The target is arsenate reductase from Thermobifida halotolerans.

Target sequence: MAEFDLLLATGMRAVARPEPSRLRLALDPAHESAARDLADRESRCCPFFTFAFTRYGGRLLVEVSVPDPRVPVLDALADRAVAVLRGASR

Starting antibody Fv (heavy chain HC and light chain LC, each numbered sequentially): VH: QVQLLESGGGLVQPGGSLRLSCAASGFTSKYDTMSWVRQAPGKGLEWVSGIDKNGYFIYYADSVKGRFTISRDNSKNTLYLQMNSLRAEDTAVYYCARRVVFRSGNRITEYWGQGTLVTVSS VL: QSVLTQPPSASGTPGQRVTISCSGSSSNIGRYDVSWYQQLPGTAPKLLIYKNNKRHSGVPDRFSGSKSGTSASLAISGLQSEDEADYYCSAEDSSLDAWVFGGGTKLTVL

Structure prediction before any mutation:
Amino acid sequence: MAEFDLLLATGMRAVARPEPSRLRLALDPAHESAARDLADRESRCCPFFTFAFTRYGGRLLVEVSVPDPRVPVLDALADRAVAVLRGASR
Amino acid sequence: QVQLLESGGGLVQPGGSLRLSCAASGFTSKYDTMSWVRQAPGKGLEWVSGIDKNGYFIYYADSVKGRFTISRDNSKNTLYLQMNSLRAEDTAVYYCARRVVFRSGNRITEYWGQGTLVTVSS
Amino acid sequence: QSVLTQPPSASGTPGQRVTISCSGSSSNIGRYDVSWYQQLPGTAPKLLIYKNNKRHSGVPDRFSGSKSGTSASLAISGLQSEDEADYYCSAEDSSLDAWVFGGGTKLTVL
Repeated sequence: MAEFDLLLATGMRAVARPEPSRLRLALDPAHESAARDLADRESRCCPFFTFAFTRYGGRLLVEVSVPDPRVPVLDALADRAVAVLRGASR
Repeated sequence: QVQLLESGGGLVQPGGSLRLSCAASGFTSKYDTMSWVRQAPGKGLEWVSGIDKNGYFIYYADSVKGRFTISRDNSKNTLYLQMNSLRAEDTAVYYCARRVVFRSGNRITEYWGQGTLVTVSS
Repeated sequence: QSVLTQPPSASGTPGQRVTISCSGSSSNIGRYDVSWYQQLPGTAPKLLIYKNNKRHSGVPDRFSGSKSGTSASLAISGLQSEDEADYYCSAEDSSLDAWVFGGGTKLTVL
């Protein structure tokens, strides 16, 4: 989870939750290498996370997915992401 | 209770423009996505466009890309669809839909309006 | 025509179990969750199932959903006359960057 806090702090611009098991982040493309490295380390620690990176329209999109029983973990991550954006926008 | 009310439908000539609105009532959520879905007379459902809460993630069906623009005004709790370069095949009832993912994440709620008719005819 | 393929019609008698299939691909059902919708004549669609098999609030437990590979199924047990409606499956599609609906299935209760 500490790696997620670093990922969220390194230029997150937006968060959405298309489905309960899927969280979608927009990150600063300049931080792609760091974001991929943090995601890789987090996957080794917590292999129930799936990360998918897409470059789209000058944006870096990251989709974080979990299996059904792990939705509460994704809830916690989503709450952290929203809190980071609110803090950044104030 | 959340209610969604579409407005702005009507008769328009091919090549014309029309702006749809969807007024939402009830509590807002930080995990909501709003969408436009249309249904041509006697046909099935076709997803048209979607937008997340803060307006950053925006999606369009290929059939409307470049012609339609989705937007939302959270201060008015209202969703919009600007439709330009209208064609006969855009004739449909246009529904507004709102999907809310609860904070706990295990549940969602989805609301639909009753629709507004758009007719594109000479 | 539809990215997701459903049979155009289905039928059953009261008390029977009916299933409605939805066939997709690796870019949609094979990758993303399936939702199911009911549309009664002259009304807006109503969400029945989300996350493949979770019932929306207020949906009776005789409605159930499942997914296997690139296909999904809606099952209605204990069929009732008020179940006569059109049913649609839906999923996100990664190749289109969009959501898609199946063509719909008209269910008749005999």

All structures and binding effects below were predicted by computer, not measured.

## Mutant 1: HC Y31R + LC E92D

In the starting design, the first template, HC Tyr31 (CDR-H1) packed against target Arg17 and Val82, and LC Glu92 (CDR-L3) formed salt bridges with target Arg22 and Arg24. The predicted effect was negative, and no reliable binding geometry emerged. Arginine may have been repelled by Arg17, or the shorter aspartate may have fallen short of its partners.

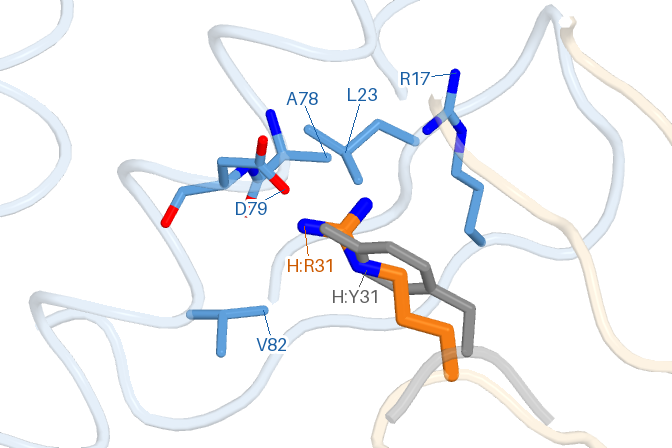
HC Y31R overlaid on the template's pose near target Arg17 and Val82, with the old side chain gray, the new one orange and target residues blue. Here and below, any dashes link polar atoms that lie close in one sampled model; some don't hold up in repeat predictions, and the text doesn't count them.

## Mutant 2: LC W99Y

LC Trp99 (CDR-L3) only grazed target Arg24. Tyrosine was computed to be unfavorable, leaving the antibody's placement uncertain. So marginal a contact does not explain the loss.

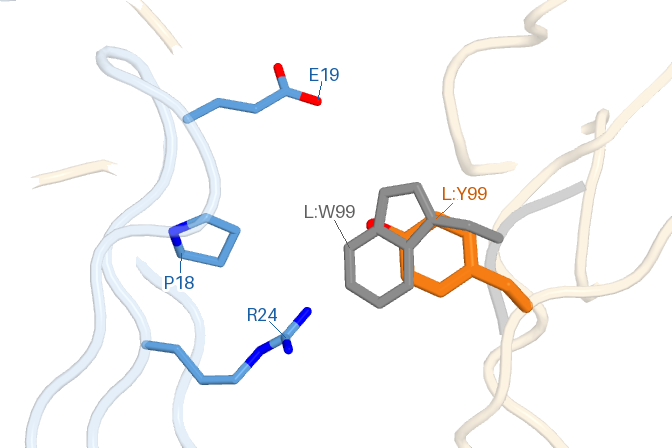
LC W99Y with target Pro18, Glu19 and Arg24.

## Mutant 3: HC F57H

HC Phe57 (CDR-H2) lay across target strand residues Ala14, Val15, Ala16, Arg24, Leu25, Ala26 and Leu61. The mutant was a poorer predicted binder and could not be docked with confidence. A smaller, polar ring probably suited this largely hydrophobic patch less well.

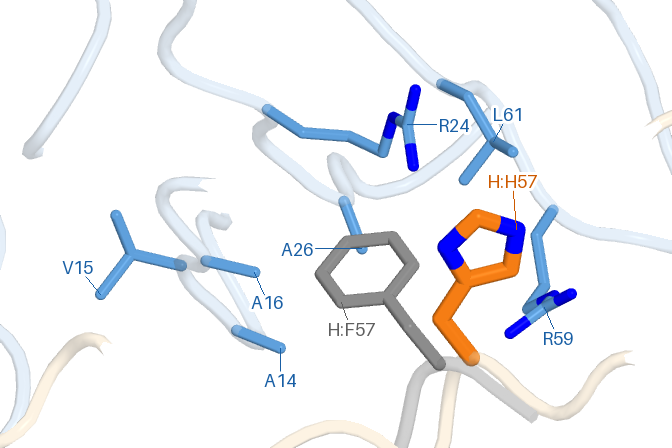
HC F57H overlaid on the template's pose, with target Ala14, Val15, Ala16, Arg24, Ala26 and Leu61.

## Mutant 4: HC Y31F + HC V101I + LC D97H

HC Tyr31 contacted target Arg17 and Val82, HC Val101 (CDR-H3) met target Arg17 and Pro20, and LC Asp97 (CDR-L3) brushed target Tyr56. The combination was expected to help and became the template. Phe31 kept the Arg17 contact, Ile101 rested on target Glu19 and Pro20, and both His97 and HC Tyr59 packed against target Tyr56. Better packing may have been responsible, but no single substitution could be credited.

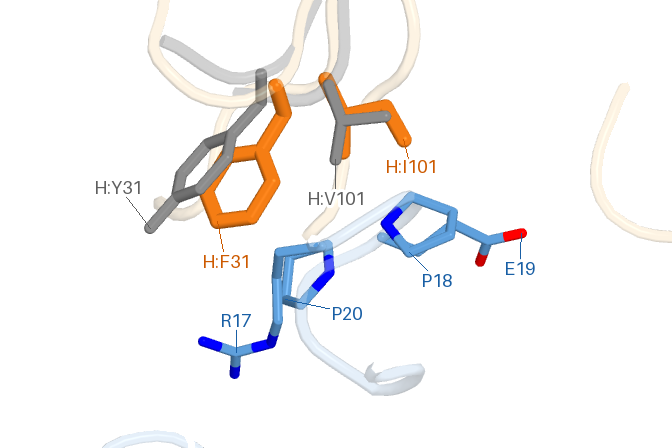
HC Y31F + HC V101I beside target Arg17 to Pro20, with the old binder overlaid on the new pose.

## Mutant 5: LC R31Y

LC Arg31 (CDR-L1) made glancing contact with target Ala52. Predicted binding was about the same, so the template stayed. Tyrosine packed against Ala52 and LC Tyr32 gained a hydrogen bond to target Glu63, but these contacts evidently brought no net benefit.

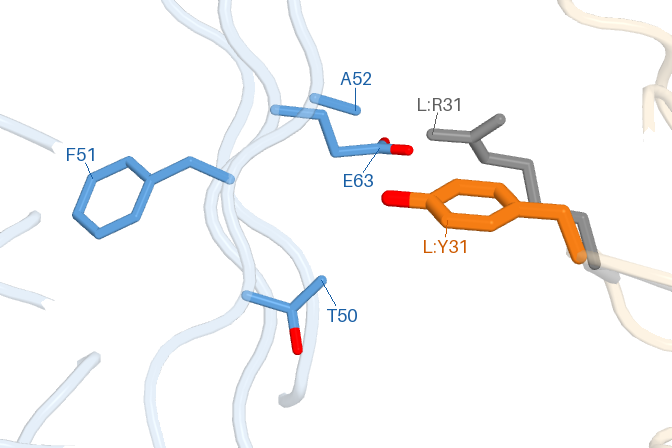
LC R31Y near target Ala52 and Glu63.

## Mutant 6: HC R103Y

HC Arg103 (CDR-H3) leaned on Asp75 in a target helix. The predicted effect was positive, and the substitution was carried forward. Tyr103 packed against and hydrogen-bonded to target Asp79, while LC Arg31 and Tyr32 engaged target Glu63. A rigid ring with a hydroxyl probably fitted the helix better than a flexible cation.

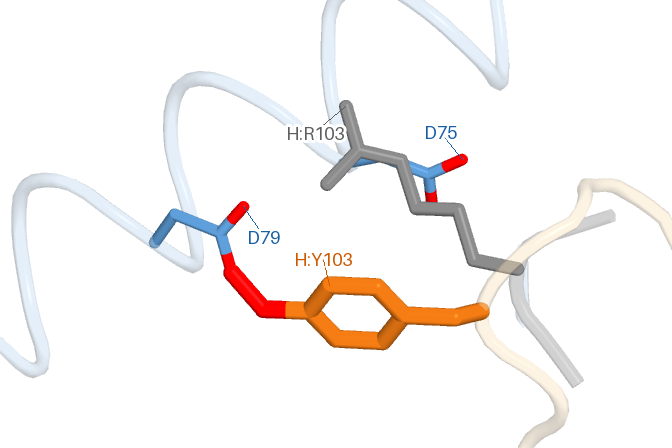
HC R103Y with target Asp75 and Asp79, the old binder overlaid on the new pose.

## Mutant 7: HC Y56Q + HC S104G + LC H56P

HC Tyr56 (CDR-H2) packed against target Arg13, Ala14, Ala26 and Arg59, with a backbone hydrogen bond to Arg59. HC Ser104 (CDR-H3) skimmed target Asp75, and LC His56 (CDR-L2) had no stable contact. Together the substitutions were expected to hurt. Gln56 retained only Ala14 and the backbone bond, and neither Gly104 nor Pro56 engaged the target. HC Lys30 lost its salt bridge to target Asp79, and HC Phe31 lost some packing. Glycine may have loosened CDR-H3, though its effect was not isolated.

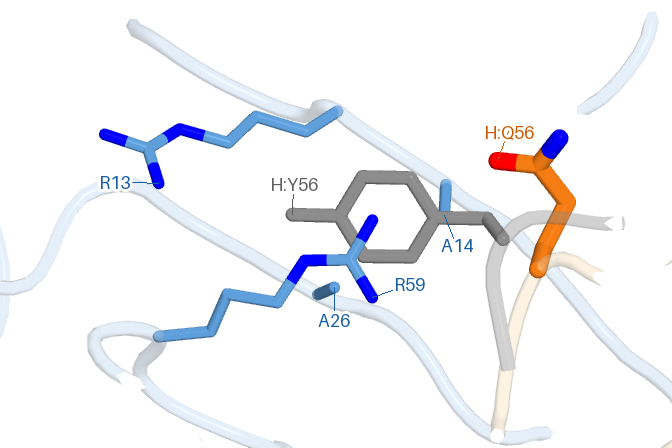
HC Y56Q with target Arg13, Ala14, Ala26 and Arg59.

## Mutant 8: HC F31L

HC Phe31 now bridged target Val15, Ala16, Arg17, Ala78 and Val82. Leucine was computed to be strongly unfavorable. It only brushed Val15 and Arg17, and the LC contacts with target Glu63 disappeared. Hydrophobicity alone seemed insufficient, as leucine lacks the broad face of a ring.

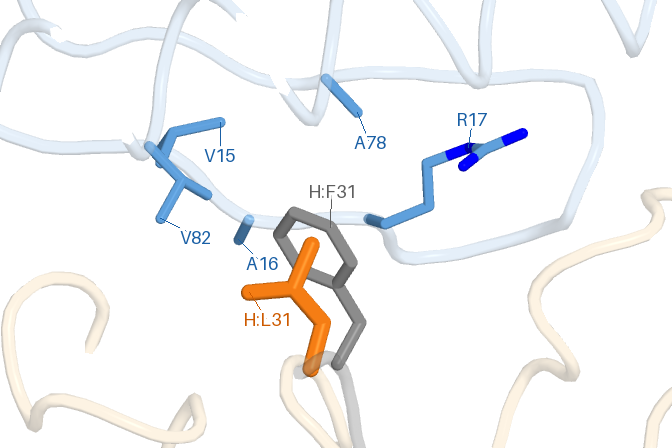
HC F31L with target Val15, Ala16, Arg17, Ala78 and Val82.

## Mutant 9: HC Y59L + HC Y103P + LC D33R

HC Tyr59 (CDR-H2) hydrogen-bonded to target Arg24, HC Tyr103 held target Asp79, and LC Asp33 (CDR-L1) sat near the like-charged target Glu19. A poorer predicted binder resulted. Leu59 met target Tyr56, Pro103 met target Arg17, and Arg33 paired with target Asp68, while HC Arg99 lost its salt bridge to Glu19. The new ion pair apparently could not offset the lost polar contacts.

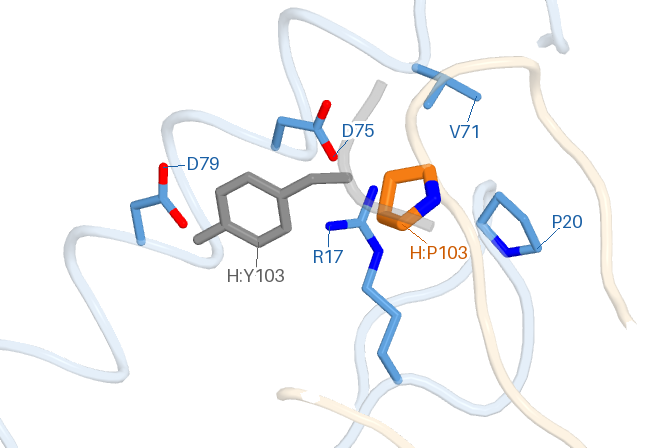
HC Y103P with target Arg17, Asp75 and Asp79.

## Mutant 10: HC F31L + HC Y103K

HC Phe31 spanned target Val15 to Arg17, Ala78 and Val82, and HC Tyr103 bonded to target Asp79. The predicted effect was strongly negative. Leu31 reached only Val15 and Val82, while Lys103 packed along target Asp75 and Asp79 and formed a salt bridge with the latter. F31L alone had been very costly, so lysine's share was unclear.

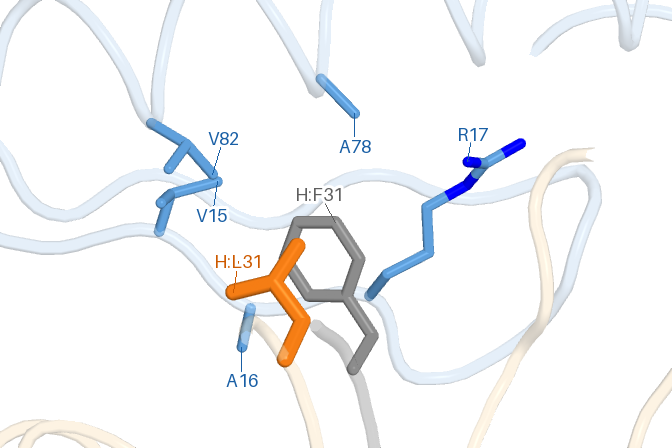
HC F31L from the double mutant, with target Val15, Arg17, Ala78 and Val82.

## Mutant 11: HC T109R + LC W99H

HC Thr109 (CDR-H3) had no lasting target contact, and LC Trp99 lightly touched target Arg24. This pair was computed to be favorable and joined the template. Neither new residue contacted the target steadily, although HC Tyr59 regained packing against target Tyr56. The contacts offered little explanation, and the gain may have been indirect.

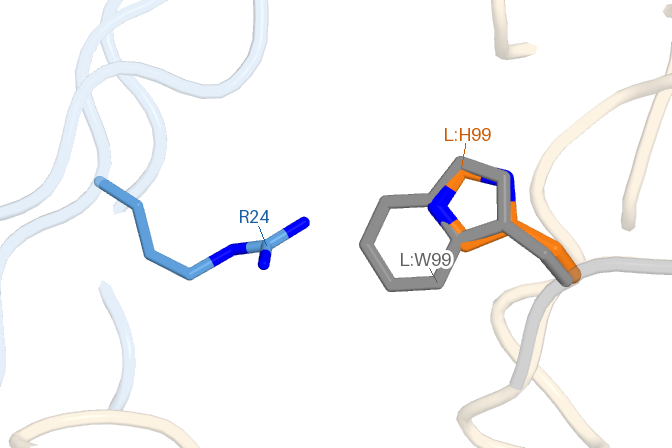
LC W99H with target Arg24.

## Mutant 12: HC Y103E

HC Tyr103 covered target Asp75 and Asp79 and hydrogen-bonded to Asp79. Glutamate was expected to hurt badly. It scarcely reached Asp75, probably because the two aspartates repelled it.

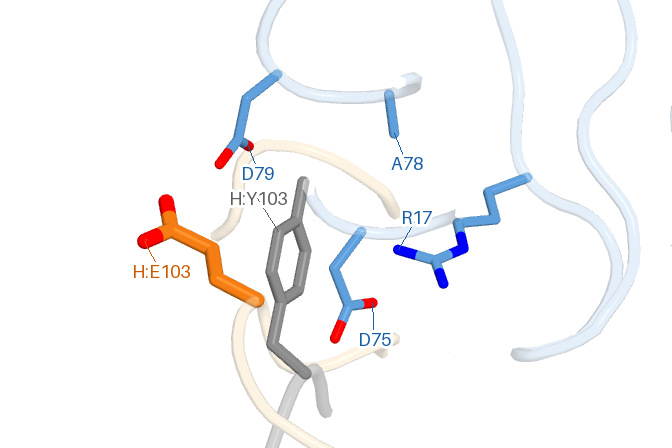
HC Y103E with target Asp75, Ala78 and Asp79.

## Mutant 13: HC Y103R

This substitution restored the original arginine in place of HC Tyr103, against target Asp75 and Asp79. The mutant was a much poorer predicted binder. Arg103 formed a salt bridge with Asp79, but HC Ile101 lost target Arg17, and LC hydrogen bonds to target Thr54 and Glu63 vanished. As in mutant 6, tyrosine's shape seemed to matter more than complementary charge.

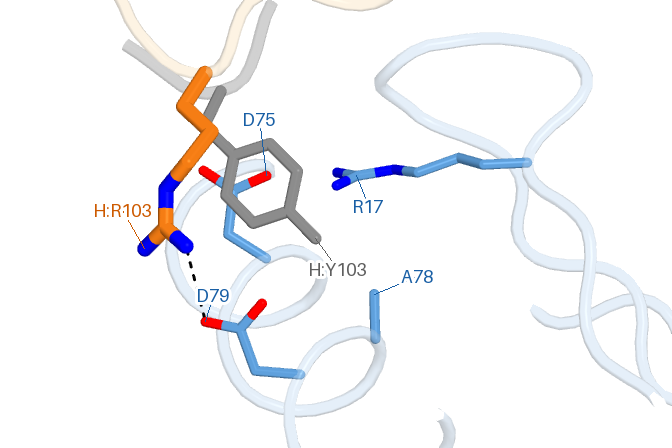
HC Y103R with target Arg17, Asp75 and Asp79.

## Mutant 14: HC F57W + LC H97W

HC Phe57 covered the target strands around Ala14 and Ala26, and LC His97 rested on target Tyr56. The two tryptophans were computed to be highly unfavorable. Both kept much of that packing and reached target Leu61, but the antibody shifted. HC Phe31 left target Ala16 and Ala78, and HC Lys30 lost target Asp79. Extra bulk at either site may have displaced CDR-H1.

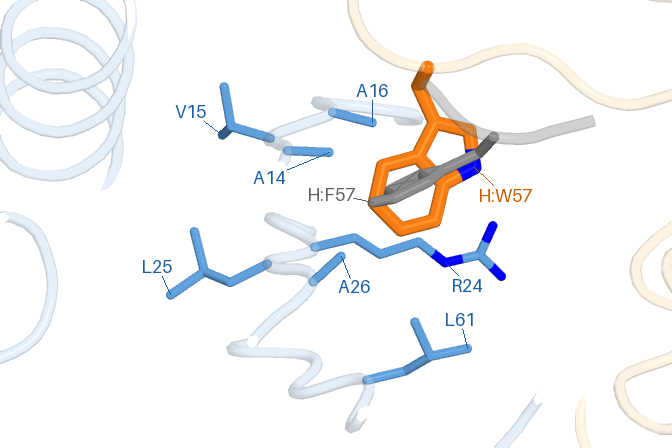
HC F57W with target Ala14, Val15, Ala16, Arg24, Ala26 and Leu61.

## Mutant 15: HC T33S + HC I101V + LC H97D

HC Thr33 (CDR-H1) grazed target Pro18, HC Ile101 packed against target Arg17, Glu19 and Pro20, and LC His97 met target Tyr56. The predicted effect was sharply negative. Ser33 made no stable contact, Val101 lost Arg17, and Asp97 only brushed target Thr54 and Arg55. Three smaller side chains probably left the interface underpacked.

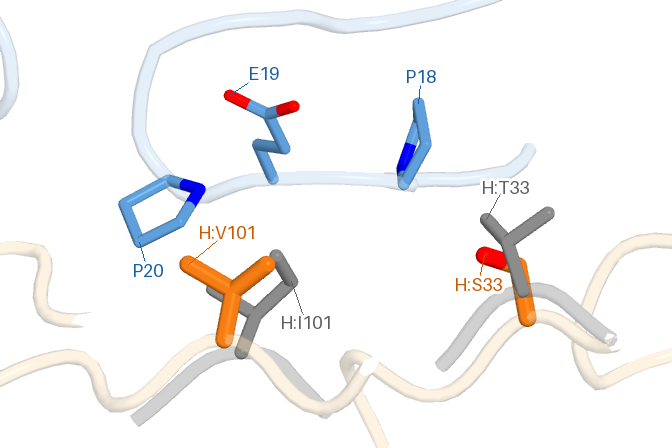
HC I101V + HC T33S beside target Pro18, Glu19 and Pro20, with the old binder overlaid on the new pose.

## Mutant 16: HC Y56Q + LC H56P

HC Tyr56 touched target Ala14 and Leu85 and made its backbone bond to target Arg59, while LC His56 lacked a steady partner. The pair was expected to help and was kept. Gln56 preserved the Ala14 contact and the backbone bond, and Pro56 stayed clear of the target, so the contacts did not explain the gain. The contrast with mutant 7 cast suspicion on HC S104G, although the templates also differed.

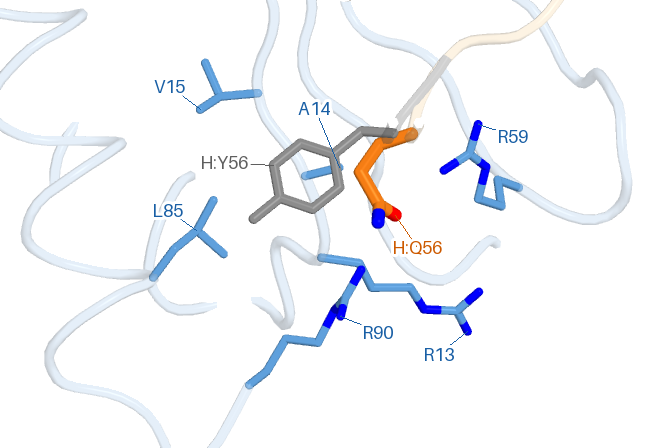
HC Y56Q with target Arg13, Ala14, Arg59 and Leu85.

## What the predictions favor

Mutant 16 was the best design, a far better predicted binder than the start, with a confidently modelled interface. It carried HC Y31F + Y56Q + V101I + R103Y + T109R and LC H56P + D97H + W99H.

Final sequence: VH: QVQLLESGGGLVQPGGSLRLSCAASGFTSKFDTMSWVRQAPGKGLEWVSGIDKNGQFIYYADSVKGRFTISRDNSKNTLYLQMNSLRAEDTAVYYCARRVIFYSGNRIREYWGQGTLVTVSS VL: QSVLTQPPSASGTPGQRVTISCSGSSSNIGRYDVSWYQQLPGTAPKLLIYKNNKRPSGVPDRFSGSKSGTSASLAISGLQSEDEADYYCSAEDSSLHAHVFGGGTKLTVL

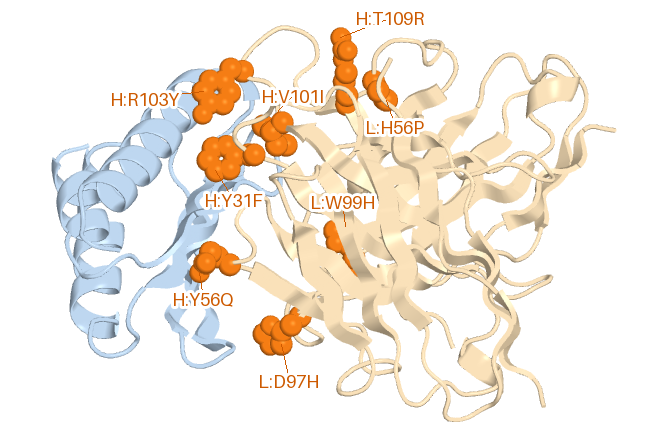
The final complex, with the target pale blue, the binder pale orange and side chains that differ from the start as orange spheres.

The predictions favored three HC aromatic anchors: Phe31 between the target's Val15 strand and Ala78 helix, Phe57 on the hydrophobic strand surface, and Tyr103 against target Asp75 and Asp79. HC Ile101 on the target's Arg17 to Pro20 loop and LC His97 on target Tyr56 added packing, though neither was tested alone.

Salt bridges surrounded these anchors. HC Lys30, Arg99 and Arg107 paired with target Asp79, Glu19 and Asp75, respectively. LC Arg31 met target Glu63, LC Lys51 and Lys54 met target Asp68, and LC Glu92 met target Arg22 and Arg24.

The substitutions to avoid, by these predictions, were leucine at HC 31, histidine at HC 57, glutamate or arginine at HC 103, tyrosine at LC 99, and paired tryptophans at HC 57 and LC 97. Well-fitted rings were favored, and an added salt bridge did not make up for losing one.